The target was a DUF1990 domain-containing protein from Streptomyces, possibly a single domain of it.

Target sequence: MSRISHSVIVASVPRPWFEQAAVVLLDVLRGIRAEEGRVLLPDGRAIPGVRLVKGEHLAPGAVYEVEPEDERRQEPDRLRIVERRSGGDRAVRLEHVLGDEGTVTVLAGTLHTSARPVAAELHGSMAAVGRWASLRRAQGDARVDLRAWWEAAAGRRCNGTPFEARLEHRLAGATLWAVPRPHGDGRWEVRLVLSLRGRSLLRPVAAVGLLLFRGRLRQAFADTVDRMARVWNATVPETASQDKGRLRARILDAAASPPEETLL

Starting nanobody, numbered sequentially rather than by an antibody scheme: QLQLVESGGGLVQPGGSLRLSCEASGFRYSASAWYWYRQAPGKQRELVAFISPSGRTEYADSVKGRFTISRDNAKNTVYLQMNSLRPEDTAIYYCAKLDVHLIRFSEYWGKGTPVTVSS

Backbone model:
């Protein structure tokens, strides 16, 4: 087992703002509907590049096609609703298929709420067909414990792990932890720890490989975490500074706006 | 595929100025963040300057007051104006573009342009 850690400084999010933003987002999602194959936002604008091609919106068996952004791919992605649960704990299970064949990803998400969000979980698995299929099979879990997150972000000891994710593959496994703490001026320092291991008979081989390439792995992890922090710092401060009444409009405008194209 | 091309680097004396440019060819996306990184020989890559989609800027402490990032969305180009250059600013400077669209993002990097500050 090899542990690699990296810390980043990110803008903090006020808890009351976060909780109200979650309500706004859920309200927008609840108001999405489908008409004549188009997927429409609550204000009637269509979501670009997404069509409902089978079944009823969000019902089990519904199939959506999503236009690929990659010019090398000519066939749309397909998303099929497998299961949906509403009520106290919200849950959805779906399949995502890249093209006619190849990799199938199954995702299931659960949001634990009462009056406000307290935790979220995501479980996913992927499988591919054809050559080397057993090496292209993996599964993973992620959980955020928002109560533990807010306690840690305030500088208090937390009972539990604020964020944990796990990925399992036939040959290797990975676990990621994240813990925030306050960093003056309305910022968080988030420490991320990645633990990598080989599985089964490959543990000794993986241990040697991890030792030999540790520096390169550390740099790749740091680069990835820094990129995620850049995305956060590019978007969160601008969103969190806005009037909550305008947050809904910004979400709708972003979802309705395709990337602009320029003729050269 | 989108490509980033840096220009404007070169050799300059201490106290001098340079203006780096980075143009993105191909697809334009108005909700982009841009940044400049640099990497000196034997050192880790460090963030130099950042401009958000709304135009908010941030700078490394070592360059505040001397460097200015700006952009021209019509030309799909970002600039780095470097004034009062010091020998420690010597590095390869990389342009990067981050396109953020709701829950997706794409990050592109240029190949870098060398800047040397010496007498």
């Amino acid at each position: 087992m090899s542990r690699i850690s990296h810390s980043v400084i990110v803008a903090s999010v006020p808890r009351p703002w976060f909780e109200q933003a979650a309500v706004v987002l859920l309200d927008v999602l609840r108001g999405i509907r489908a008409e004549e194959g188009r997927v429409l936002l609550p204000d009637g604008r269509a979501i670009p590049g997404v069509r409902l091609v089978k079944g009823e919106h969000l019902a089990p068996g519904a199939v959506y096609e999503v236009e690929p952004e990659d010019e090398r791919r000519q066939e749309p992605d397909r998303l099929r609703i497998v299961e949906r649960r509403s009520g106290g704990d919200r849950a959805v299970r779906l399949e995502h298929v890249l093209g006619d064949e190849g990799t199938v990803t199954v995702l299931a998400g659960t949001l634990h709420t009462s009056a406000r969000p307290v935790a979220a979980e995501l479980h996913g698995s992927m499988a591919a067909v054809g050559r080397w299929a057993s090496l292209r099979r993996a599964q993973g879990d992620a959980r955020v414990d928002l109560r533990a997150w807010w306690e840690a972000a305030a500088g208090r000891r937390c009972n539990g792990t604020p964020f944990e994710a796990r990925l399992e593959h036939r040959l290797a496994g990975a676990t990621l932890w994240a813990v925030p703490r306050p960093h003056g001026d309305g910022r968080w320092e988030v420490r991320l720890v990645l633990s990598l291991r080989g599985r089964s008979l490959l543990r000794p081989v993986a241990a040697v490989g991890l030792l030999l390439f540790r520096g390169r792995l550390r740099q790749a992890f740091a680069d990835t975490v820094d990129r995620m922090a850049r995305v956060w710092n590019a978007t969160v401060p601008e969103t969190a500074s806005q009037d909550k009444g305008r947050l809904r409009a910004r979400i709708l405008d972003a979802a309705a706006s395709p990337p602009e194209e320029t003729l050269l | 595929q989108l490509q980033l091309v840096e220009s404007g680097g070169g050799l300059v004396q201490p106290g001098g100025s340079l203006r780096l440019s980075c143009e993105a060819s191909g697809f334009r996306y108005s909700a982009s963040a841009w940044y400049w990184y640099r990497q000196a020989p034997g050192k880790q890559r460090e963030l130099v300057a950042f401009i958000s989609p709304s135009g908010r800027t941030e700078y490394a402490d070592s360059v505040k007051g001397r460097f200015t990032i700006s952009r021209d969305n019509a030309k799909n180009t970002v600039y780095l104006q470097m004034n009062s250059l010091r020998p420690e600013d010597t590095a390869i400077y990389y342009c990067a573009k981050l396109d953020v669209h709701l829950i997706r993002f794409s990050e592109y990097w240029g190949k870098g342009t060398p800047v040397t500050v010496s007498s």

Nothing was measured in the laboratory: the structures, and the verdict on each change, were computed predictions.

The binder's Leu102→Gly change, in CDR3, scored above the starting design and became the reference, the design on which further changes were made. Leucine had rested against target Ala254, whereas glycine made no lasting contact. Losing a contact does not explain a gain, but the loop may have benefited from less bulk or a more flexible backbone.

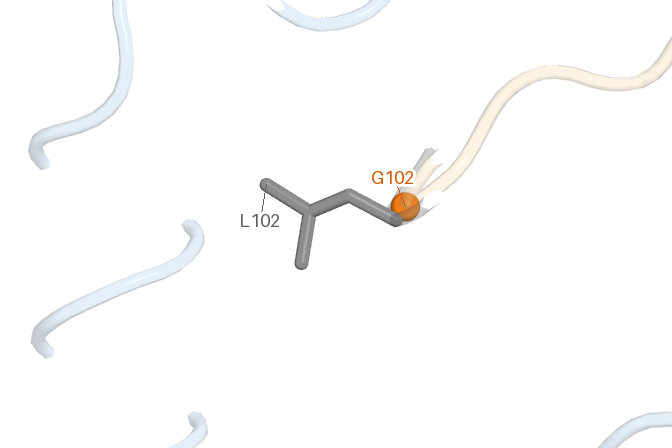
Leu102→Gly, with the earlier binder overlaid on the new pose, the old side chain in gray and the new residue in orange; target residues, blue elsewhere, are too distant to appear. Each close-up shows one of several predicted models, with close polar atoms joined by dashes; a bond that most other predictions lack is treated as absent in the text.

Arg104→Gly, also in CDR3, scored level with the reference and was not kept. It removed a salt bridge to Glu69 in a target loop, the binder shifted, and its Phe50 lost contact with target Asn233. The salt bridge therefore appeared dispensable in this design.

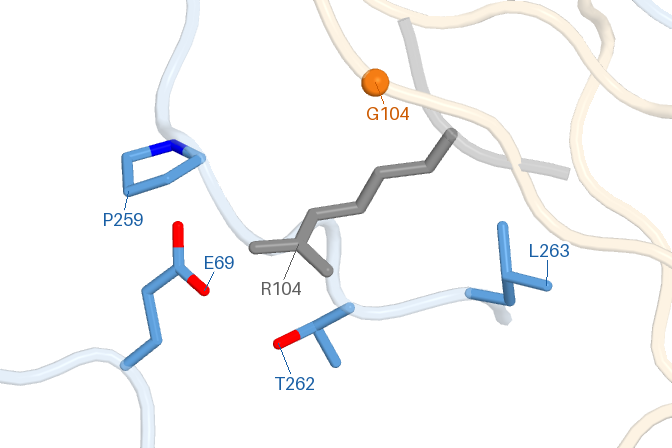
Arg104→Gly with target Glu69, Pro259, Thr262 and Leu263.

With Phe105→Tyr in CDR3, the score was essentially unchanged, and phenylalanine stayed. Both rings lay against Arg227 and Val231 on a target helix, so the added hydroxyl seemed neither to help nor to interfere.

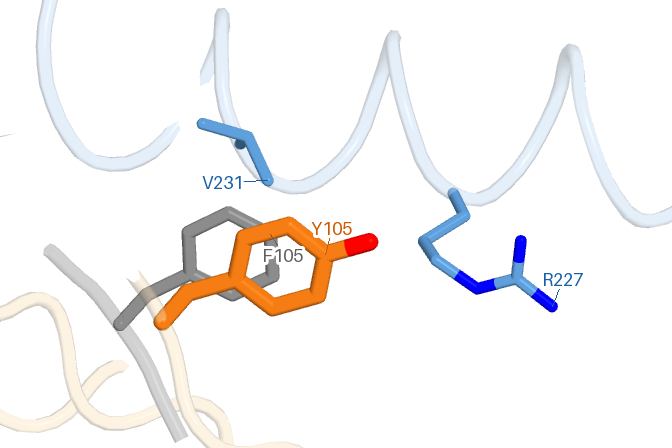
Phe105→Tyr beside target Arg227 and Val231.

The CDR3 variant His101→Trp scored about the same as the reference and was set aside. Histidine had no consistent partner, while the larger tryptophan reached target Glu260, and binder Phe105 gained contact with target Met228. This extra packing brought no predicted advantage.

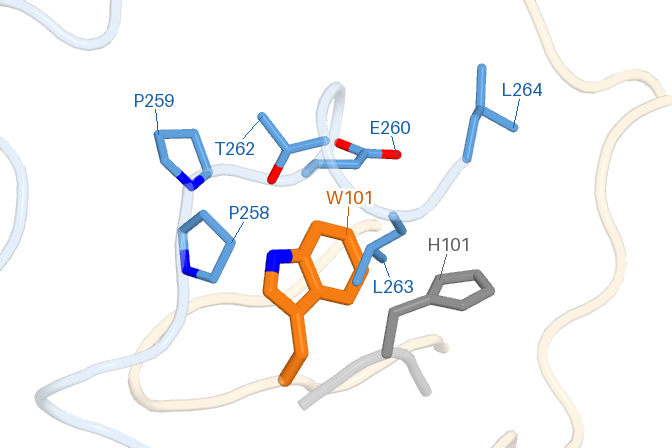
His101→Trp with target Glu260 and neighboring residues between Pro258 and Leu264.

Phe105→Gln scored on a par with the reference, which was retained. Glutamine kept the contact with target Val231 but gave up the one with Arg227. Together with the tyrosine variant, this suggested that position 105 tolerated polar groups and did not require a ring.

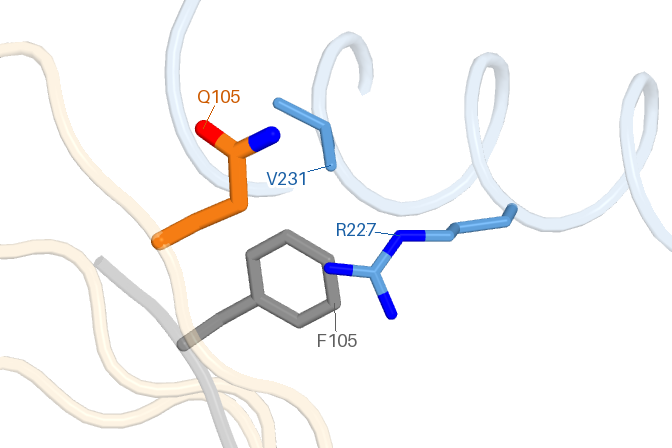
Phe105→Gln beside target Arg227 and Val231.

Pro53→Asp/Arg104→Asp, spanning CDR2 and CDR3, scored below the reference and was dropped. Proline had sat against target Ala234, whereas Asp53 only grazed Glu238, and Asp104 lost the salt bridge to Glu69. The binder moved: its Tyr29 and Phe105 picked up target Leu263 and Met228, respectively, and its Phe50 left Asn233. Since glycine at 104 had been tolerated, the missing salt bridge alone was an unlikely cause. Repulsion between the new aspartates and the target glutamates was plausible, although neither change was tested separately.

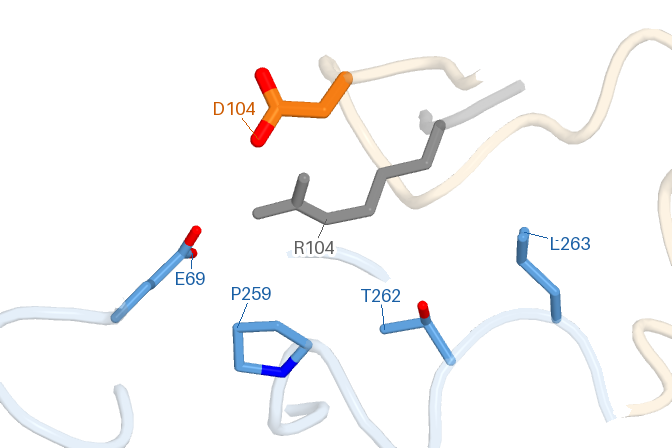
The Arg104→Asp change with target Glu69, Pro259, Thr262 and Leu263.

Tyr35→Trp, in CDR1, scored above the reference and replaced it. Tyrosine had lain against target Arg230 and hydrogen-bonded to its backbone. Tryptophan kept the packing without that bond, and binder Pro53 gained contact with target Glu238. The broader indole ring may have covered this part of the helix better, outweighing the lost hydrogen bond.

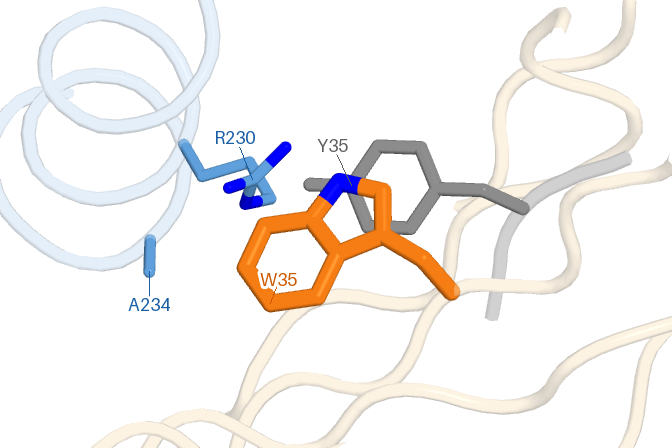
Tyr35→Trp with target Arg230 and Ala234.

The paired CDR3 changes Val100→Asn/Ile103→Phe left the score about where it was and were not carried forward. Valine's packing against target Thr235 gave way to marginal contacts between asparagine and Thr235 and Arg250. Phe103 settled against target Ala254 and Ala255, where isoleucine had made no stable contact, and binder Arg56 lost its hydrogen bond to the backbone of target Asn233. Gains and losses may have canceled, or each may have mattered little.

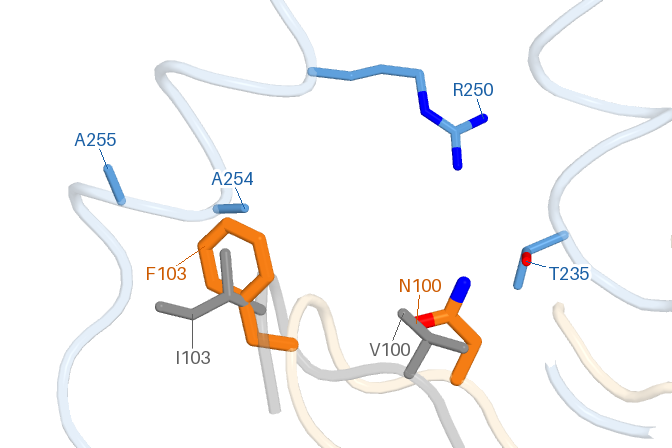
Val100→Asn/Ile103→Phe with target Thr235, Arg250, Ala254 and Ala255.

Ser54→Pro/Gly102→Ser, in CDR2 and CDR3, scored far below the reference and was discarded. Ser54 had hydrogen-bonded to target Glu238 through both its backbone and its side chain, while Gly102 had no regular partner. The variant could not be placed reliably on the target, leaving its contacts unknown. Proline has neither a backbone NH nor a hydroxyl to offer a carboxylate, which made it a likely cause, but a contribution from Ser102 could not be excluded.

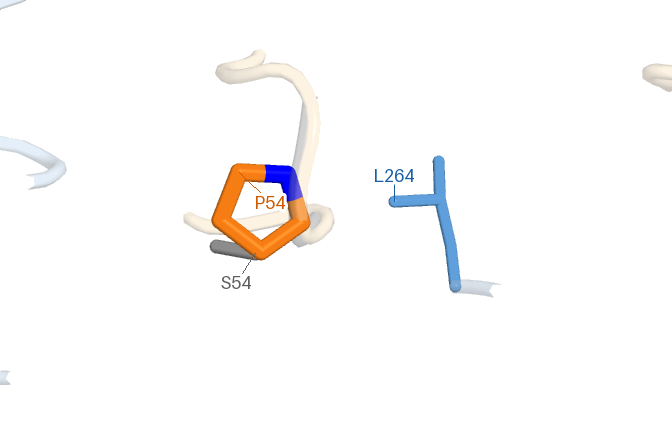
Ser54→Pro with target Leu264, the earlier binder overlaid on the new pose.

The variant Phe50→Asn/Glu58→Trp, with both changes in CDR2, scored far below the reference and was not kept. It removed a ring that had packed against target Asn233 and a salt bridge to Arg187 on a target strand. No dependable binding arrangement was predicted, and this variant alone could not separate the two losses.

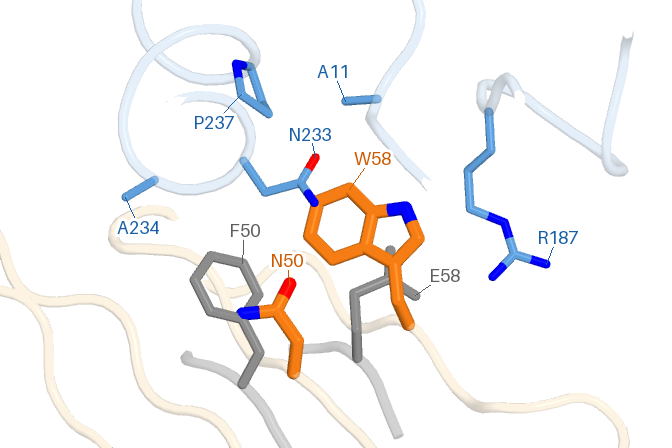
Phe50→Asn/Glu58→Trp with target Ala11, Arg187, Asn233, Ala234 and Pro237.

On its own, Phe50→Asn scored far below the reference, so phenylalanine remained. Asparagine held no lasting contact with the target, and the disruption spread. Binder Arg56 lost both its hydrogen bond to the backbone of target Asn233 and its packing against Pro237, while binder Phe105 parted from target Thr235. This change was thus enough for a large drop, perhaps because the ring also steadied the surrounding interface. The separate effect of Glu58→Trp remained unknown.

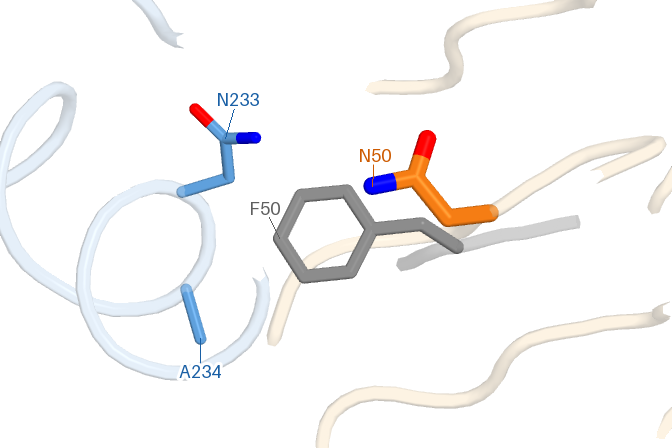
Phe50→Asn beside target Asn233 and Ala234.

Phe50→Trp scored below the reference and was not adopted. Tryptophan still lay against target Asn233, and binder Phe27 gained contact with target Leu264. However, binder Ser52 and Pro53 both lost their hold on target Glu238, and Arg56 lost its hydrogen bond to the Asn233 backbone. The larger ring probably displaced the rest of CDR2. Of the residues tried here, phenylalanine seemed to fill the space best.

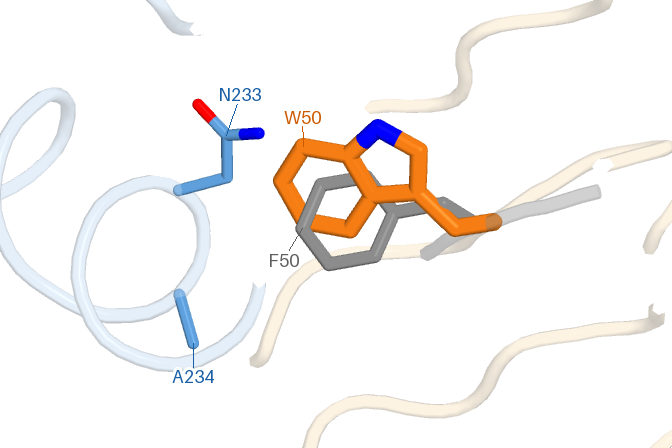
Phe50→Trp beside target Asn233 and Ala234.

Pro53→Asn/Ser106→Tyr, in CDR2 and CDR3, scored above the reference, and both changes were carried forward. Proline had packed against target Ala234 and Glu238, whereas asparagine only brushed Glu238. Neither serine nor tyrosine at 106 engaged the target consistently, and binder Val100 lost contact with target Thr235. The contacts did not explain the improvement, and neither change could be credited alone.

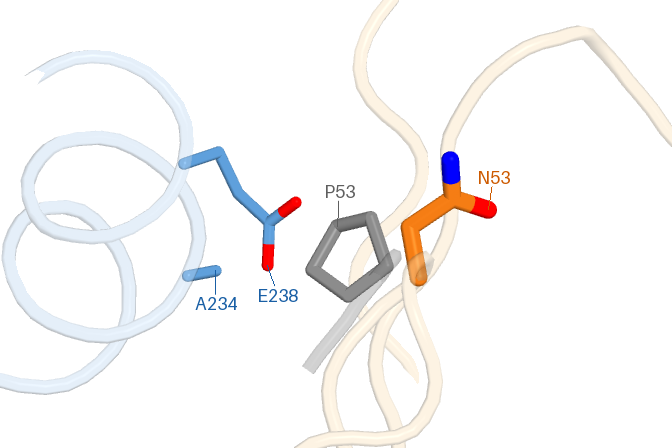
The Pro53→Asn change with target Ala234 and Glu238.

With Trp35→Ile in CDR1, the design scored far below the new reference, and tryptophan was retained. The indole had spanned target Arg230 and Ala234, but isoleucine reached only Arg230. In CDR3, Val100 regained target Thr235, while Ile103, Arg104 and Phe105 lost their packing against target Ala254, Pro259 and Thr235, respectively. Taken with the earlier gain over tyrosine, this suggested that the site favored a broad aromatic surface and that hydrophobicity alone was insufficient.

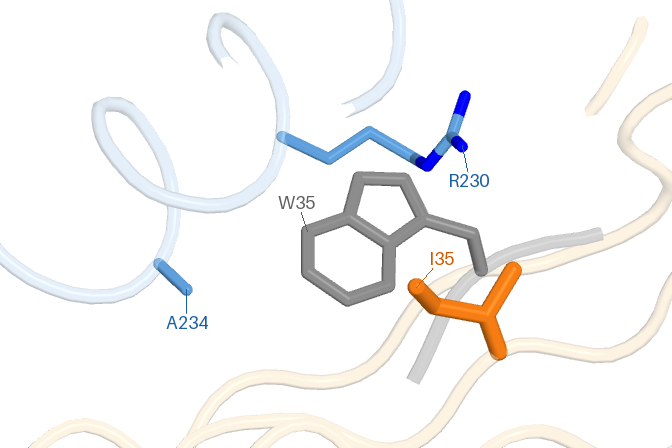
Trp35→Ile with target Arg230 and Ala234.

Gly102→Lys, in CDR3, scored below the reference and was dropped. Glycine had only skimmed target Ala254 and Ser257, whereas lysine packed against Ser257 and hydrogen-bonded to its backbone. Elsewhere, binder Ala33, Ile103 and Arg104 lost contact with target Ala234, Ala254 and Pro259, respectively. Both leucine and lysine had made firmer local contacts than glycine yet scored below it, consistent with a loop that fitted better without a large side chain here.

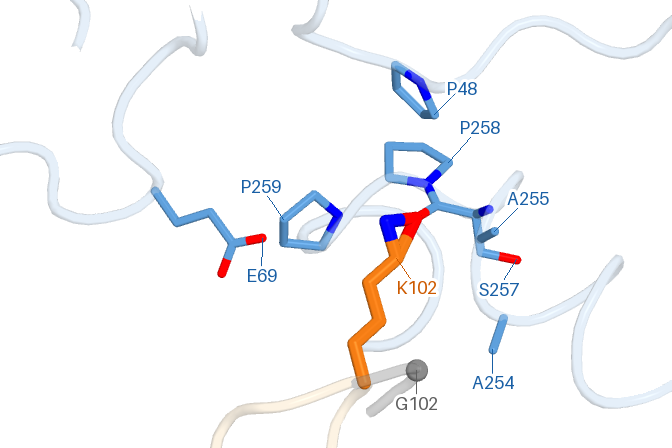
Gly102→Lys with nearby target residues, including Ala254, Ser257 and Pro259.

Asn53→His, in CDR2, scored level with the reference, so asparagine stayed. Both side chains made only glancing contact with target Glu238. Binder Val100 recovered its contact with target Thr235, while binder Ala33 lost Ala234. This lightly engaged position appeared to accept either polar residue.

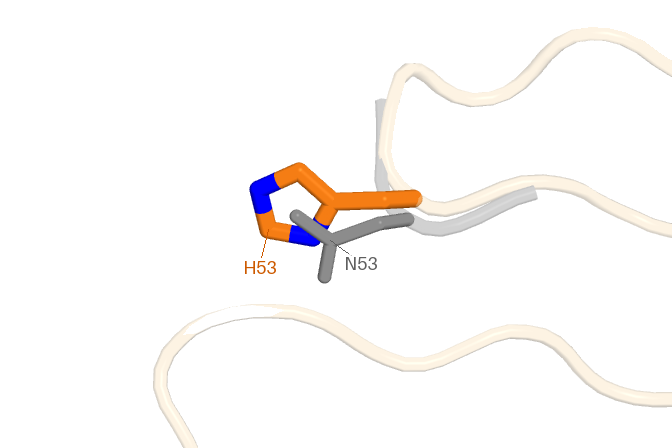
Asn53→His, with no target residue near enough to be shown.

The best design overall carried Tyr35→Trp/Pro53→Asn/Leu102→Gly/Ser106→Tyr. It scored far above the starting nanobody, and its interface was predicted with moderate confidence.

Final sequence: QLQLVESGGGLVQPGGSLRLSCEASGFRYSASAWWWYRQAPGKQRELVAFISNSGRTEYADSVKGRFTISRDNAKNTVYLQMNSLRPEDTAIYYCAKLDVHGIRFYEYWGKGTPVTVSS

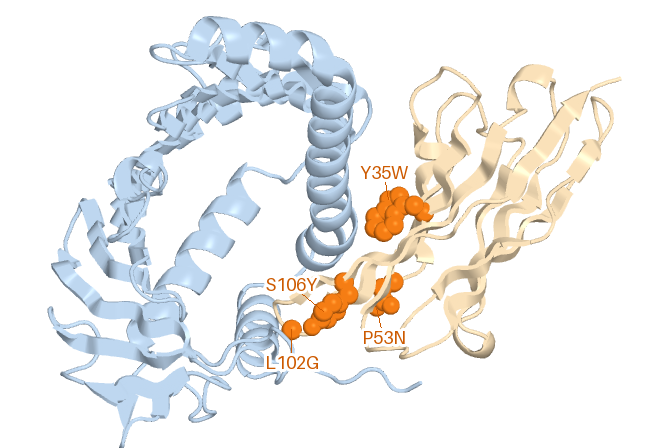
The final complex, with the target in pale blue, the binder in pale orange and the side chains that differ from the start as orange spheres.

Overall, the predictions favored a binder that covered the target's helical surface from Arg227 to Glu238 with aromatic side chains of suitable size. Binder positions 35 and 50 gave the clearest evidence. Tryptophan was preferred at 35, across target Arg230 and Ala234, and phenylalanine at 50, against Asn233 or, in the final model, Ala234. Polar contacts flanked these rings: binder Ser52 and Ser54 hydrogen-bonded to target Glu238, binder Tyr37 hydrogen-bonded to Arg230, and binder Glu107 formed salt bridges with Arg227 and Arg230. Hydroxyl groups facing the glutamate and an acid facing the arginines therefore seemed worth preserving, although of these positions only 54 was varied, and never alone.

In CDR3, the predictions favored glycine at 102 and tolerated the single changes tried at 101, 104 and 105. Asn53 and Tyr106 were supported only as a pair. The choices to avoid were isoleucine at 35, a small polar residue or a larger ring at 50, and bulky side chains at 102. Proline at 54 and aspartates at 53 and 104 were also suspect, though only from paired changes. Added contacts with the target's C-terminal stretch did not by themselves improve predicted binding, and the predictions instead favored preserving the fit against the helix.